# Nanobody variants against a DUF3024 domain-containing protein from Actinomycetes

Target sequence: MPVIPASTKTSLPQRLRARARANWPQLAAVHVRYQGQFAYVTVELTGGQQLPVMRLRYSGSAHRWSLATYRASNNSYEDQYWFSGTTEEALDFVCDVLISPITDWPHPSTEPSTPEGLVRFPR

Starting nanobody (VHH), numbered sequentially along the chain: QLQLVESGGGLVQAGGSLRLSCTASGSASAMGWFRQGPGKEREFVAVILLRSGITYYVDSVKGRFTISRDNAKNTLYLQMNSLKSEDTAVYYCAANTPGYDAEEYWGKGTRVTVSS

Folding the sequences together gives this model.
């Protein structure tokens, strides 16, 4: 199993933060935690809410990652086996599909909305 | 419950073109195409993120296939050019509902046969 190089661990959060600043103004921060070949990504909204969004799997290149999306209903990561791409492409996917609908959702006057899961694409 | 109905499959000669359509009965955050060739597992072909318009393609179809959507008709398209025999498959439309804990839905598929 390939191990994430130290240089990749340094550059990955910088790349995600640069992409977030460029494309996703609703994000205040991007946090990355590493475990083995995985990078676990949590985003922070401008209102301070922290949301786990994805797990990236290193397969030998800093430019090609496998993606699993976070699913809040069962607190798990669902592999998107079809995805093979850059960390920026993965961030765009989870932000467009998951974060954008959450931050644009009209707030009900009687009940607050809370993010509960992630979008999955079938294998 | 979201319903997806594909159309446009058929028999075509190598080098030819086909356009697949998929009509959705409701809202989605992402829509895409998958395919399953004879004796193979289902594989991803293309996806469009409906809010941003961002698209992704499997490497083997880049430059030949184009995914698009007509928002007024709630219809997803896959334009397939320069078809090859390895593109022979049942093509499935798929969609995810919006939200953090979204659900996935599938069409029944449409068959594409590329003859040499």
């Amino acid at each position: 199993m390939p191990v994430i190089p130290a240089s990749t661990k340094t550059s990955l959060p910088q790349r995600l933060r640069a992409r977030a600043r460029a494309n996703w103004p609703q994000l205040a921060a991007v946090h990355v935690r590493y475990q083995g070949q995985f990078a676990y990504v949590t985003v922070e909204l401008t209102g301070g809410q922290q949301l786990p969004v994805m797990r990236l799997r290193y397969s030998g290149s800093a430019h090609r990652w496998s993606l699993a999306t976070y699913r809040a209903s069962n607190n798990s990561y669902e592999d998107q086996y079809w995805f093979s791409g850059t960390t920026e492409e993965a961030l765009d996917f989870v932000c467009d599909v998951l974060i954008s609908p959450i931050t644009d959702w009209p707030h009900p006057s009687t009940e607050p909305s809370t993010p509960e899961g992630l979008v999955r694409f079938p294998r | 419950q979201l319903q997806l109905v594909e159309s446009g499959g058929g028999l075509v000669q190598a080098g030819g073109s086909l356009r697949l359509s998929c009509t959705a009965s409701g809202s989605a955050s992402a829509m895409g195409w998958f395919r399953q060739g004879p004796g193979k597992e289902r594989e991803f072909v293309a996806v469009i993120l409906l809010r941003s318009g961002i698209t992704y393609y499997v490497d083997s179809v880049k430059g030949r296939f184009t995914i698009s959507r007509d928002n007024a008709k709630n219809t997803l398209y896959l334009q397939m050019n320069s078809l090859k025999s390895e593109d022979t498959a049942v093509y499935y439309c798929a969609a995810n509902t919006p939200g953090y804990d979204a659900e996935e839905y599938w069409g029944k598929g449409t068959r594409v046969t590329v003859s040499s």

All structures, and every gain, loss or retention of binding, were computed rather than measured.

## Round 1: position 96

The predicted affinity conferred by threonine in place of the binder's Asn96 roughly equalled that of the starting design, which remained the incumbent. Neither could be placed reliably on the target, so no contacts were available to interpret this exchange of small polar side chains.

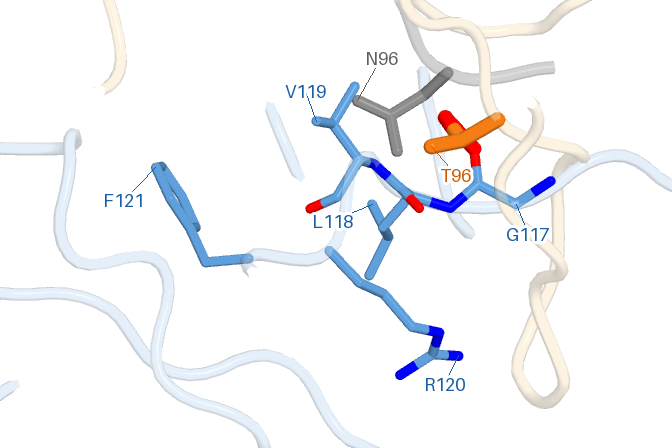
Threonine in place of Asn96 near target Val119, Arg120 and Phe121, with the old side chain gray, the new one orange and target residues blue. In every panel, a dashed line is a polar contact in that particular model; only those that persist from model to model count as bonds in the text.

## Round 2: position 49

Taken on its own, arginine in place of Leu49 was predicted to disfavor binding. The mutation exchanged a hydrophobic side chain for a long, charged one, but both binding modes were uncertain and the cause stayed unresolved. Leucine was retained.

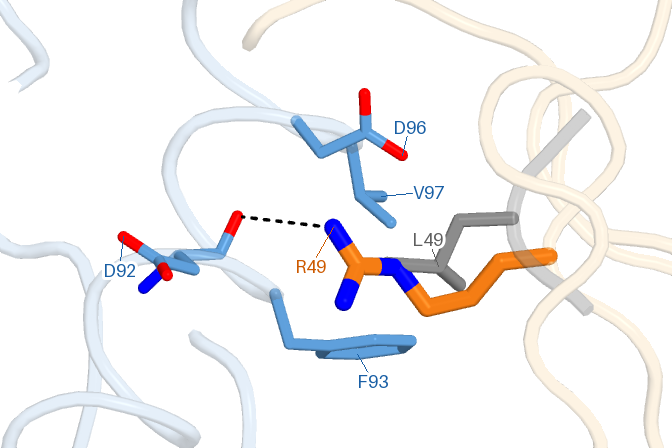
Arginine in place of Leu49, with target Asp92, Phe93, Asp96 and Val97.

## Round 3: position 100

Next to the incumbent, the variant with histidine in place of Tyr100 was predicted to bind about equally well. The smaller, more polar ring still gave no dependable model of the complex, and the mutation was set aside.

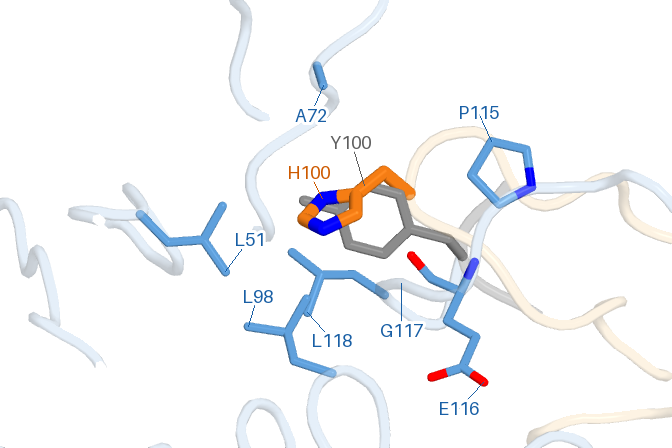
Histidine in place of Tyr100 near target Leu51, Ala72 and Leu98.

## Round 4: position 29

With tyrosine in place of Ser29, computed binding was worse, and the starting design stood. A bulky ring may have been hard to accommodate, although neither complex was defined well enough to show this.

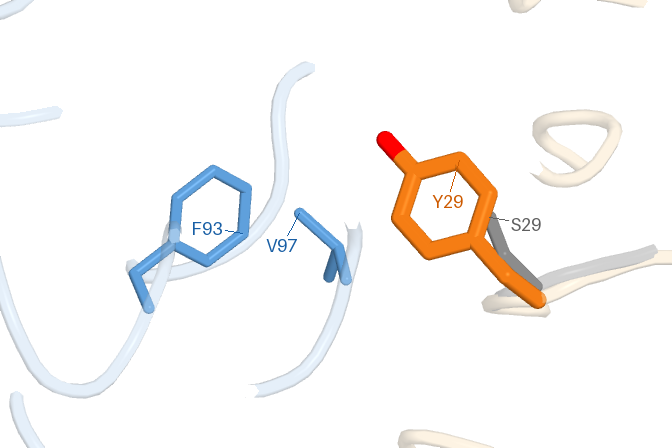
Tyrosine in place of Ser29 beside target Phe93 and Val97, with the old binder laid onto the new pose.

## Round 5: position 96

The predicted affinity conferred by leucine in place of Asn96 exceeded that of the incumbent. The nanobody now took up a credible position, with Leu96 in light contact with target Gln80 and Phe93. Since threonine had made no difference, a larger, nonpolar side chain probably suited the neighborhood of the phenyl ring, though such slight contacts explained the gain only in part. This variant became the incumbent.

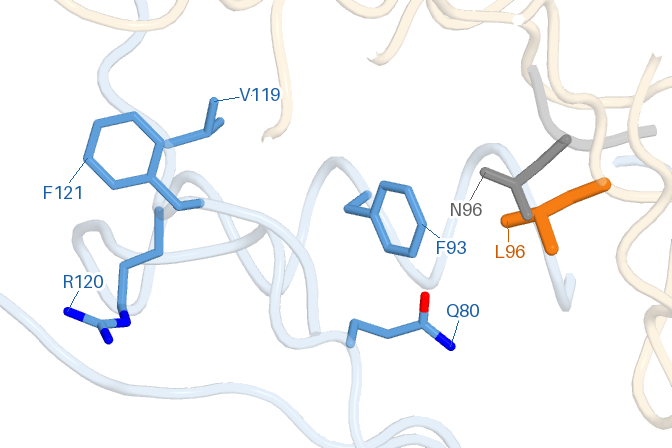
Leucine in place of Asn96 near target Gln80, Phe93 and Phe121.

## Round 6: positions 49 and 99

Taken together, threonine in place of Leu49 and tyrosine in place of Gly99 appeared binding-neutral in the model and were not kept. Like leucine, Thr49 lay against target Phe93 and Asp96, and it added a hydrogen bond to the latter. Gly99 had shared a backbone hydrogen bond with target Val97. Tyr99 instead bonded to the target backbone at Pro52 and Ala72 and rested against Tyr70, Ala72, Leu98 and Ile102.

As the nanobody moved, its Ser29 and Tyr56 gained contacts while its Arg51, Tyr100 and Asp101 lost some, so gains and losses may have cancelled.

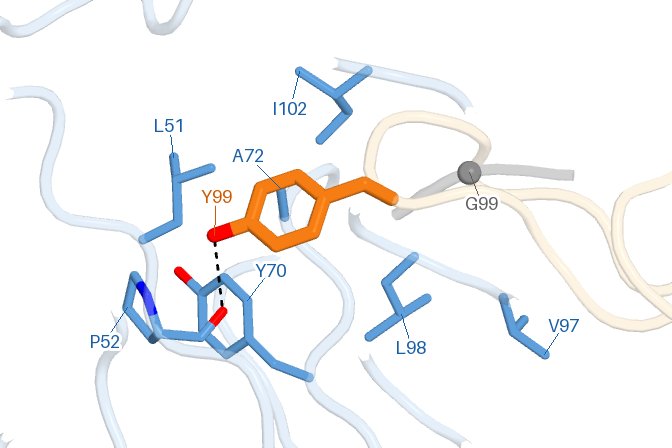
Tyrosine in place of Gly99 among target Pro52, Tyr70, Ala72, Val97, Leu98 and Ile102.

## Round 7: position 29

Compared with the incumbent, the variant with tryptophan in place of Ser29 was predicted to bind worse and was dropped. The indole kept serine's contact with target Val97 and also reached Pro101. However, the nanobody shifted, separating its Arg51 from target Pro101 and His107 and breaking the salt bridge from its Glu103 to target Arg71. Making room for the ring apparently cost more than it returned.

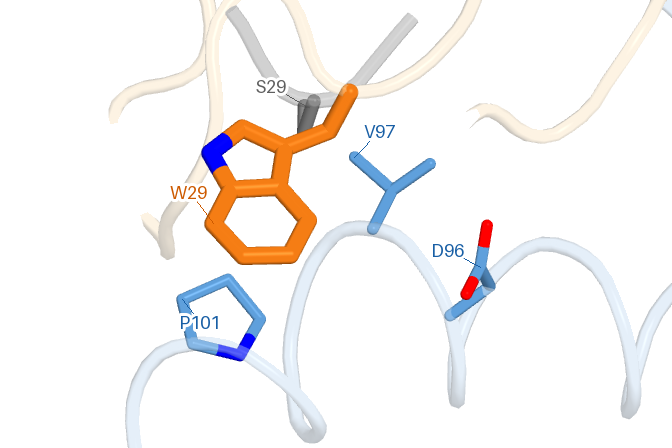
Tryptophan in place of Ser29, with target Asp96, Val97 and Pro101.

## Round 8: position 29

With phenylalanine in place of Ser29, predicted binding was far worse, and serine stayed. Whereas serine had rested on target Val97, the variant had no well-defined binding mode. All three aromatic residues had now fared poorly here, suggesting limited space.

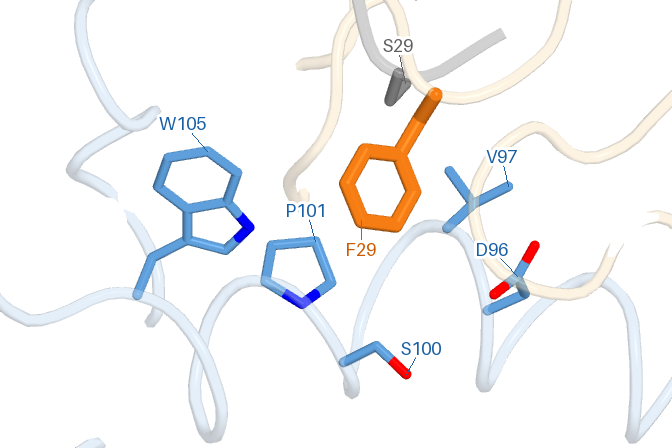
Phenylalanine in place of Ser29 near target Asp96, Val97, Pro101 and Trp105.

## Round 9: position 49

The modelled affinity conferred by valine in place of Leu49 about matched that of the incumbent, which was retained. Valine preserved the packing against target Phe93 and Asp96, although repositioning cost the binder's Arg51, Ser52 and Tyr100 some contacts. A shorter aliphatic side chain seemed sufficient for this patch.

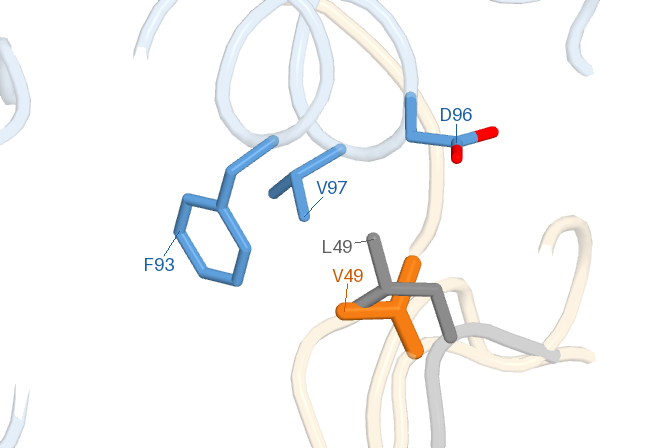
Valine in place of Leu49, with target Phe93, Asp96 and Val97.

## Round 10: position 54

By itself, serine in place of Ile54 was computed to be roughly neutral and was not adopted. Isoleucine had leaned on target Asp92, whereas serine found no lasting partner. In the adjusted complex, binder Tyr100 gained a backbone hydrogen bond with target Leu98, and binder Arg51 left target Pro101. The isoleucine contact was probably either minor or compensated.

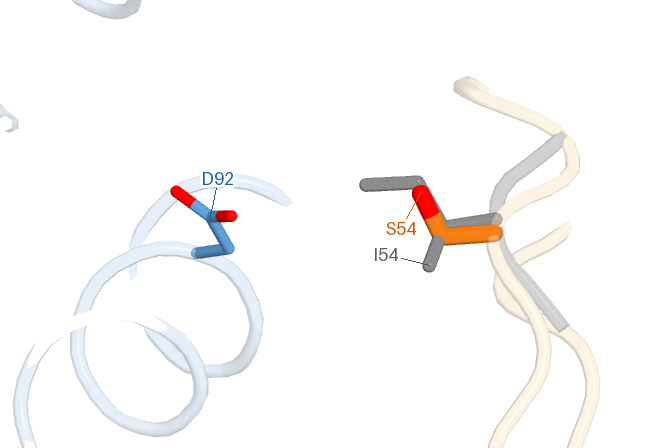
Serine in place of Ile54 beside target Asp92.

## Round 11: position 29

Next to the incumbent, the variant with glycine in place of Ser29 was predicted to bind better, and it was carried forward. Serine had packed against target Val97, while glycine only grazed Asp96 and Val97 as the nanobody resettled. No added bond explained the gain. Removing the side chain may have relieved crowding or freed the backbone, consistent with the poor showing of the aromatic residues.

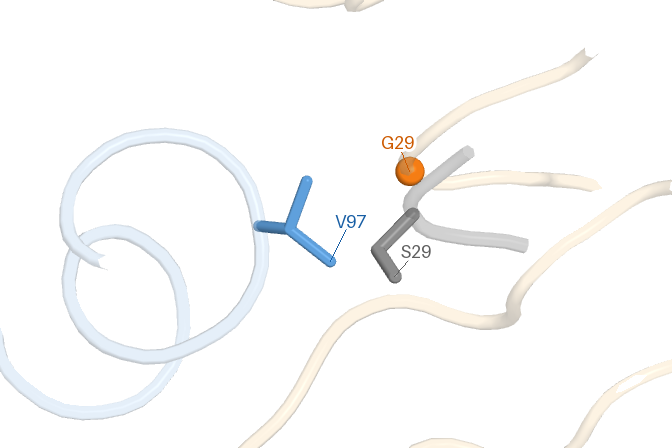
Glycine in place of Ser29 beside target Val97.

## Round 12: position 50

With phenylalanine in place of Leu50, modelled binding was essentially unaffected, and the incumbent stood. Despite some movement of the nanobody, both residues merely brushed target Asp96, so the larger ring seemed to find no additional surface to cover.

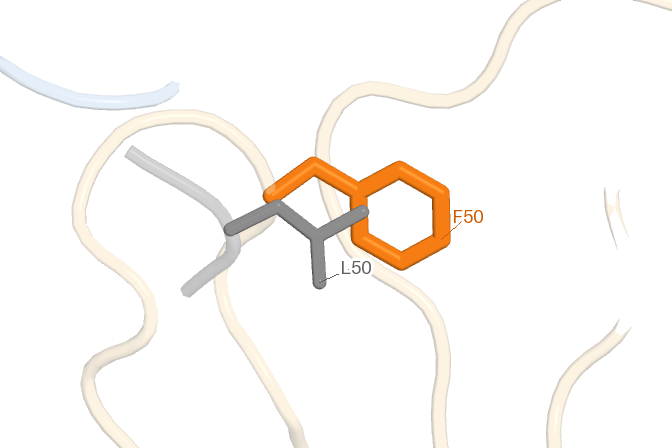
Phenylalanine in place of Leu50, with no target residue close enough to be drawn.

## Round 13: position 101

The predicted affinity conferred by isoleucine in place of Asp101 trailed that of the incumbent by a wide margin. Aspartate had sat against target Ala72 and Ser73, hydrogen bonding to both backbones and to the serine side chain. Isoleucine, whose side chain cannot form such bonds, scarcely reached either residue.

Binder Tyr56 also left target Glu89, and binder Tyr100 traded packing for a backbone bond at target Leu98. The lost polar network was the likeliest cause, and aspartate was retained.

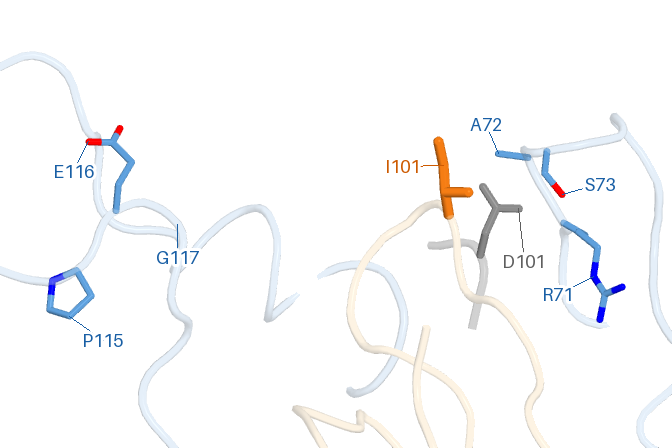
Isoleucine in place of Asp101 near target Arg71, Ala72 and Ser73.

## Round 14: positions 49 and 100

In combination, histidine in place of Leu49 and serine in place of Tyr100 were predicted to disfavor binding strongly and were discarded. Leu49 had covered target Phe93 and Asp96. Tyr100 had nestled among target Leu51, Pro52, Tyr70, Ala72, Leu98 and Ile102, with a hydrogen bond to the Pro52 backbone. The variant could not be positioned with confidence. Emptying that largely hydrophobic pocket was a plausible cause, but the two effects could not be separated.

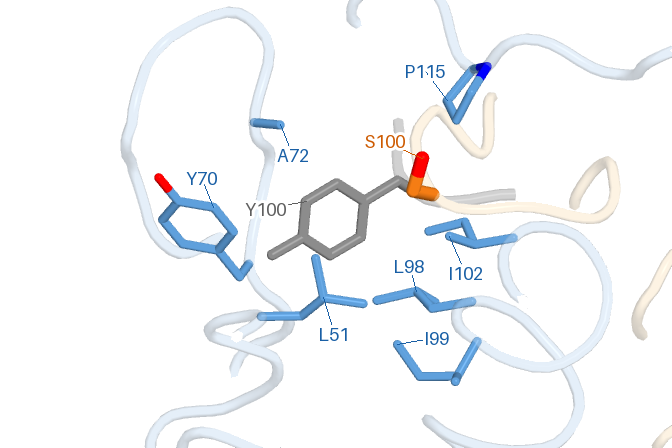
Serine in place of Tyr100 near target Leu51, Tyr70, Leu98 and Ile102, with the variant laid onto the earlier design's pose.

## Round 15: position 51

Relative to the incumbent, the variant with histidine in place of Arg51 was expected to bind about equally well. Arginine had lain along target Ser100 and Pro101 and formed a salt bridge with target Asp104. After a shift, histidine met target Ser100 and Trp105 and bonded through its backbone to target Asp96. The salt bridge thus seemed replaceable, though arginine stayed.

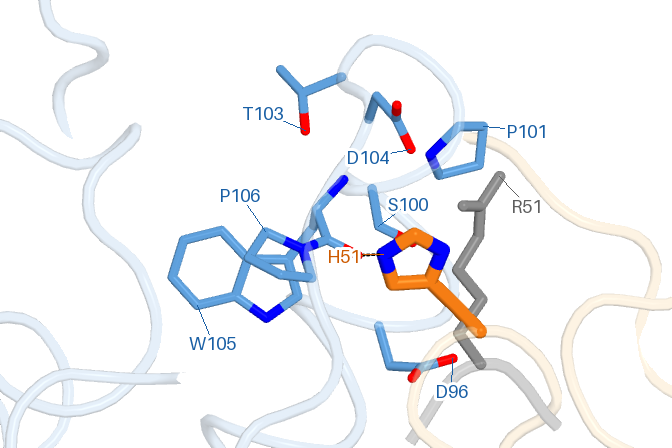
Histidine in place of Arg51 among target Asp96, Ser100, Pro101, Asp104 and Trp105.

## Round 16: position 49

With asparagine in place of Leu49, computed binding was far worse, and leucine was kept. The packing against target Phe93 and Asp96 gave way to an unresolved complex. Asparagine is close to leucine in size and the smaller valine had been tolerated, which pointed to the polar amide as a poor partner for the phenyl ring. Threonine, tolerated in a paired mutation, at least offers a methyl group.

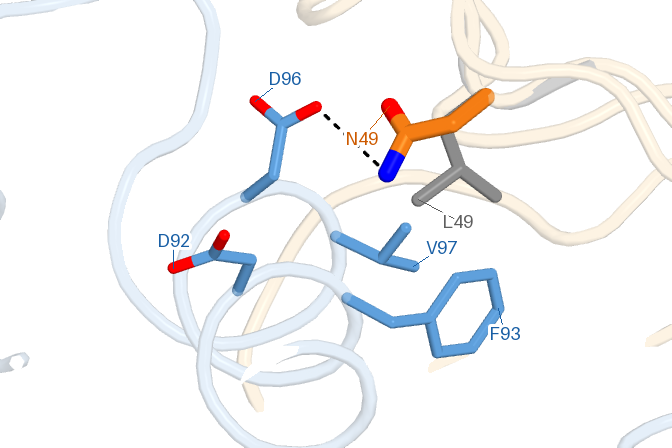
Asparagine in place of Leu49, with target Asp92, Phe93, Asp96 and Val97.

## Round 17: position 104

The predicted affinity conferred by lysine in place of Glu104 was level with that of the incumbent, which remained. Glutamate had made no persistent contact, and lysine only skimmed target Gln80 and Trp82 in a shifted complex. The sign of the charge seemed to matter little here.

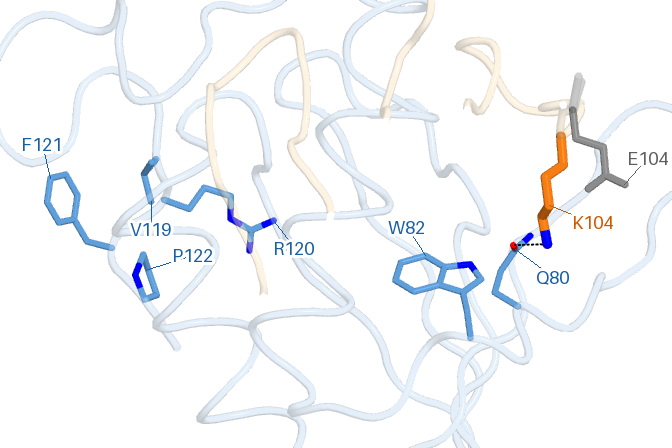
Lysine in place of Glu104 near target Gln80, Trp82 and Arg120.

## Round 18: positions 98 and 104

Taken together, glycine in place of Pro98 and leucine in place of Glu104 appeared to favor binding in the model, giving a new incumbent. Proline had pressed against target Pro101, whereas glycine lightly touched Val97 and Pro101. Leu104 packed against target Trp82, where glutamate had lacked a stable partner.

As the nanobody moved, its Ala94 also met target Trp82, its Leu96 settled against target Gln80, and its Tyr100 exchanged packing for a backbone hydrogen bond at target Leu98. Hydrophobic cover for the indole and a more flexible loop may both have helped, but neither mutation was tested alone.

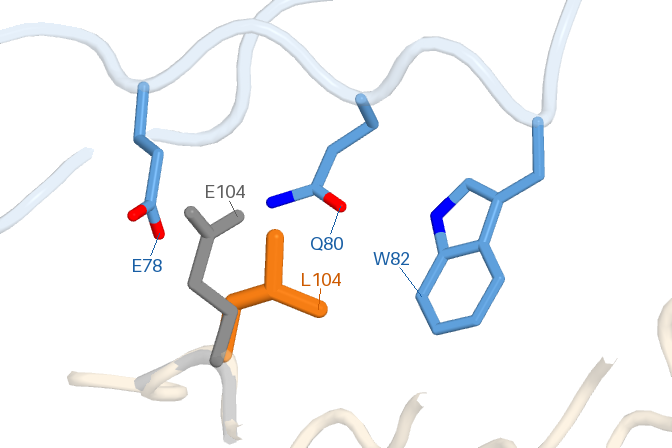
Leucine in place of Glu104 near target Glu78, Gln80 and Trp82, with the old binder laid onto the new pose.

## Round 19: positions 55 and 99

Next to the incumbent, the variant with leucine in place of Thr55 and tryptophan in place of Gly99 was predicted to bind far worse and was rejected. Neither residue at position 55 engaged the target consistently. Trp99 lay against target Pro101 and Ile102 but lacked glycine's backbone bond to Val97. Binder Arg51 was displaced from target Ser100 and Pro101, and binder Ala94 from target Trp82.

The indole may have pushed the interface out of register. However, tyrosine had been tolerated here in another pairing, and a contribution from Leu55 could not be excluded.

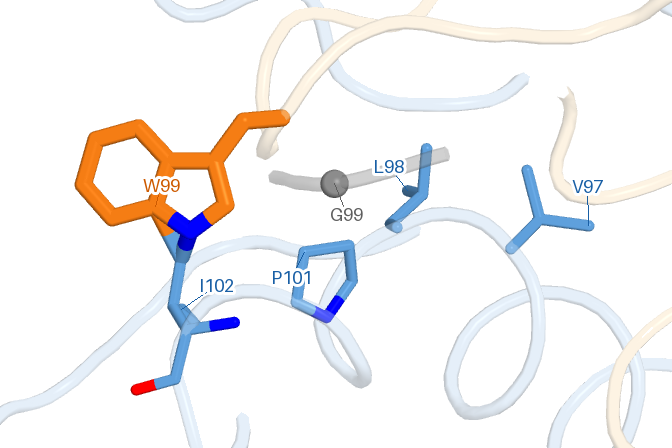
Tryptophan in place of Gly99, with target Val97, Leu98, Pro101 and Ile102.

## The final design and the target's preferences

The best design came from round 18 and was predicted to bind far better than the start. It carried glycine in place of Ser29, leucine in place of Asn96, glycine in place of Pro98 and leucine in place of Glu104.

Final sequence: QLQLVESGGGLVQAGGSLRLSCTASGSAGAMGWFRQGPGKEREFVAVILLRSGITYYVDSVKGRFTISRDNAKNTLYLQMNSLKSEDTAVYYCAALTGGYDAELYWGKGTRVTVSS

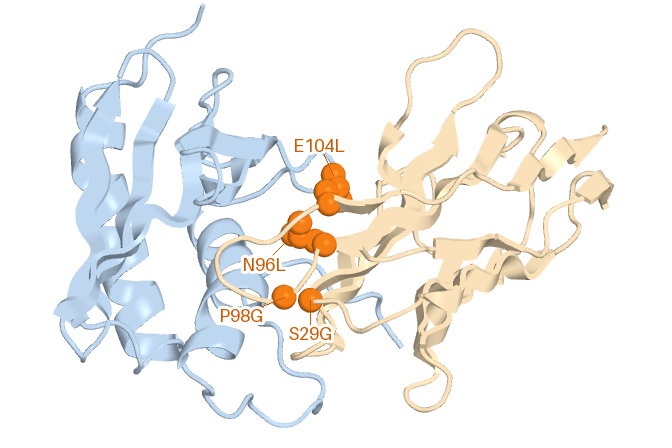
The final complex, with the target pale blue, the binder pale orange and the side chains that differ from the start as orange spheres.

The predictions favored nonpolar cover for the target's Trp82 and Phe93. The binder's Phe34, Phe44, Val47, Ala94, Leu96 and Leu104 surrounded the tryptophan, while its Leu49 and Leu96 met the phenylalanine. Leucine was preferred over small polar residues at position 96, and either leucine or valine served at 49.

They also favored an aromatic anchor flanked by hydrogen bonds. Binder Tyr100 occupied the pocket formed by target Leu51, Pro52, Tyr70, Ala72 and Ile102, and the backbones of binder Gly99 and Tyr100 paired with target Val97 and Leu98. A carboxylate suited binder position 101, where aspartate bonded to target Ala72 and Ser73 and formed a salt bridge with Arg71. Further hydrogen bonds linked binder Arg51 to target Trp105 and His107, and binder Ser52 to target Asp96.

Glycine was the preferred residue at binder position 29, whereas glycine at 98 was supported only alongside Leu104. The mutations tried at 50, 51 and 54 made little difference. The predictions argued against aromatic residues at 29, arginine or asparagine at 49 and isoleucine at 101, and against pairing His49 with Ser100 or Leu55 with Trp99 in the binder.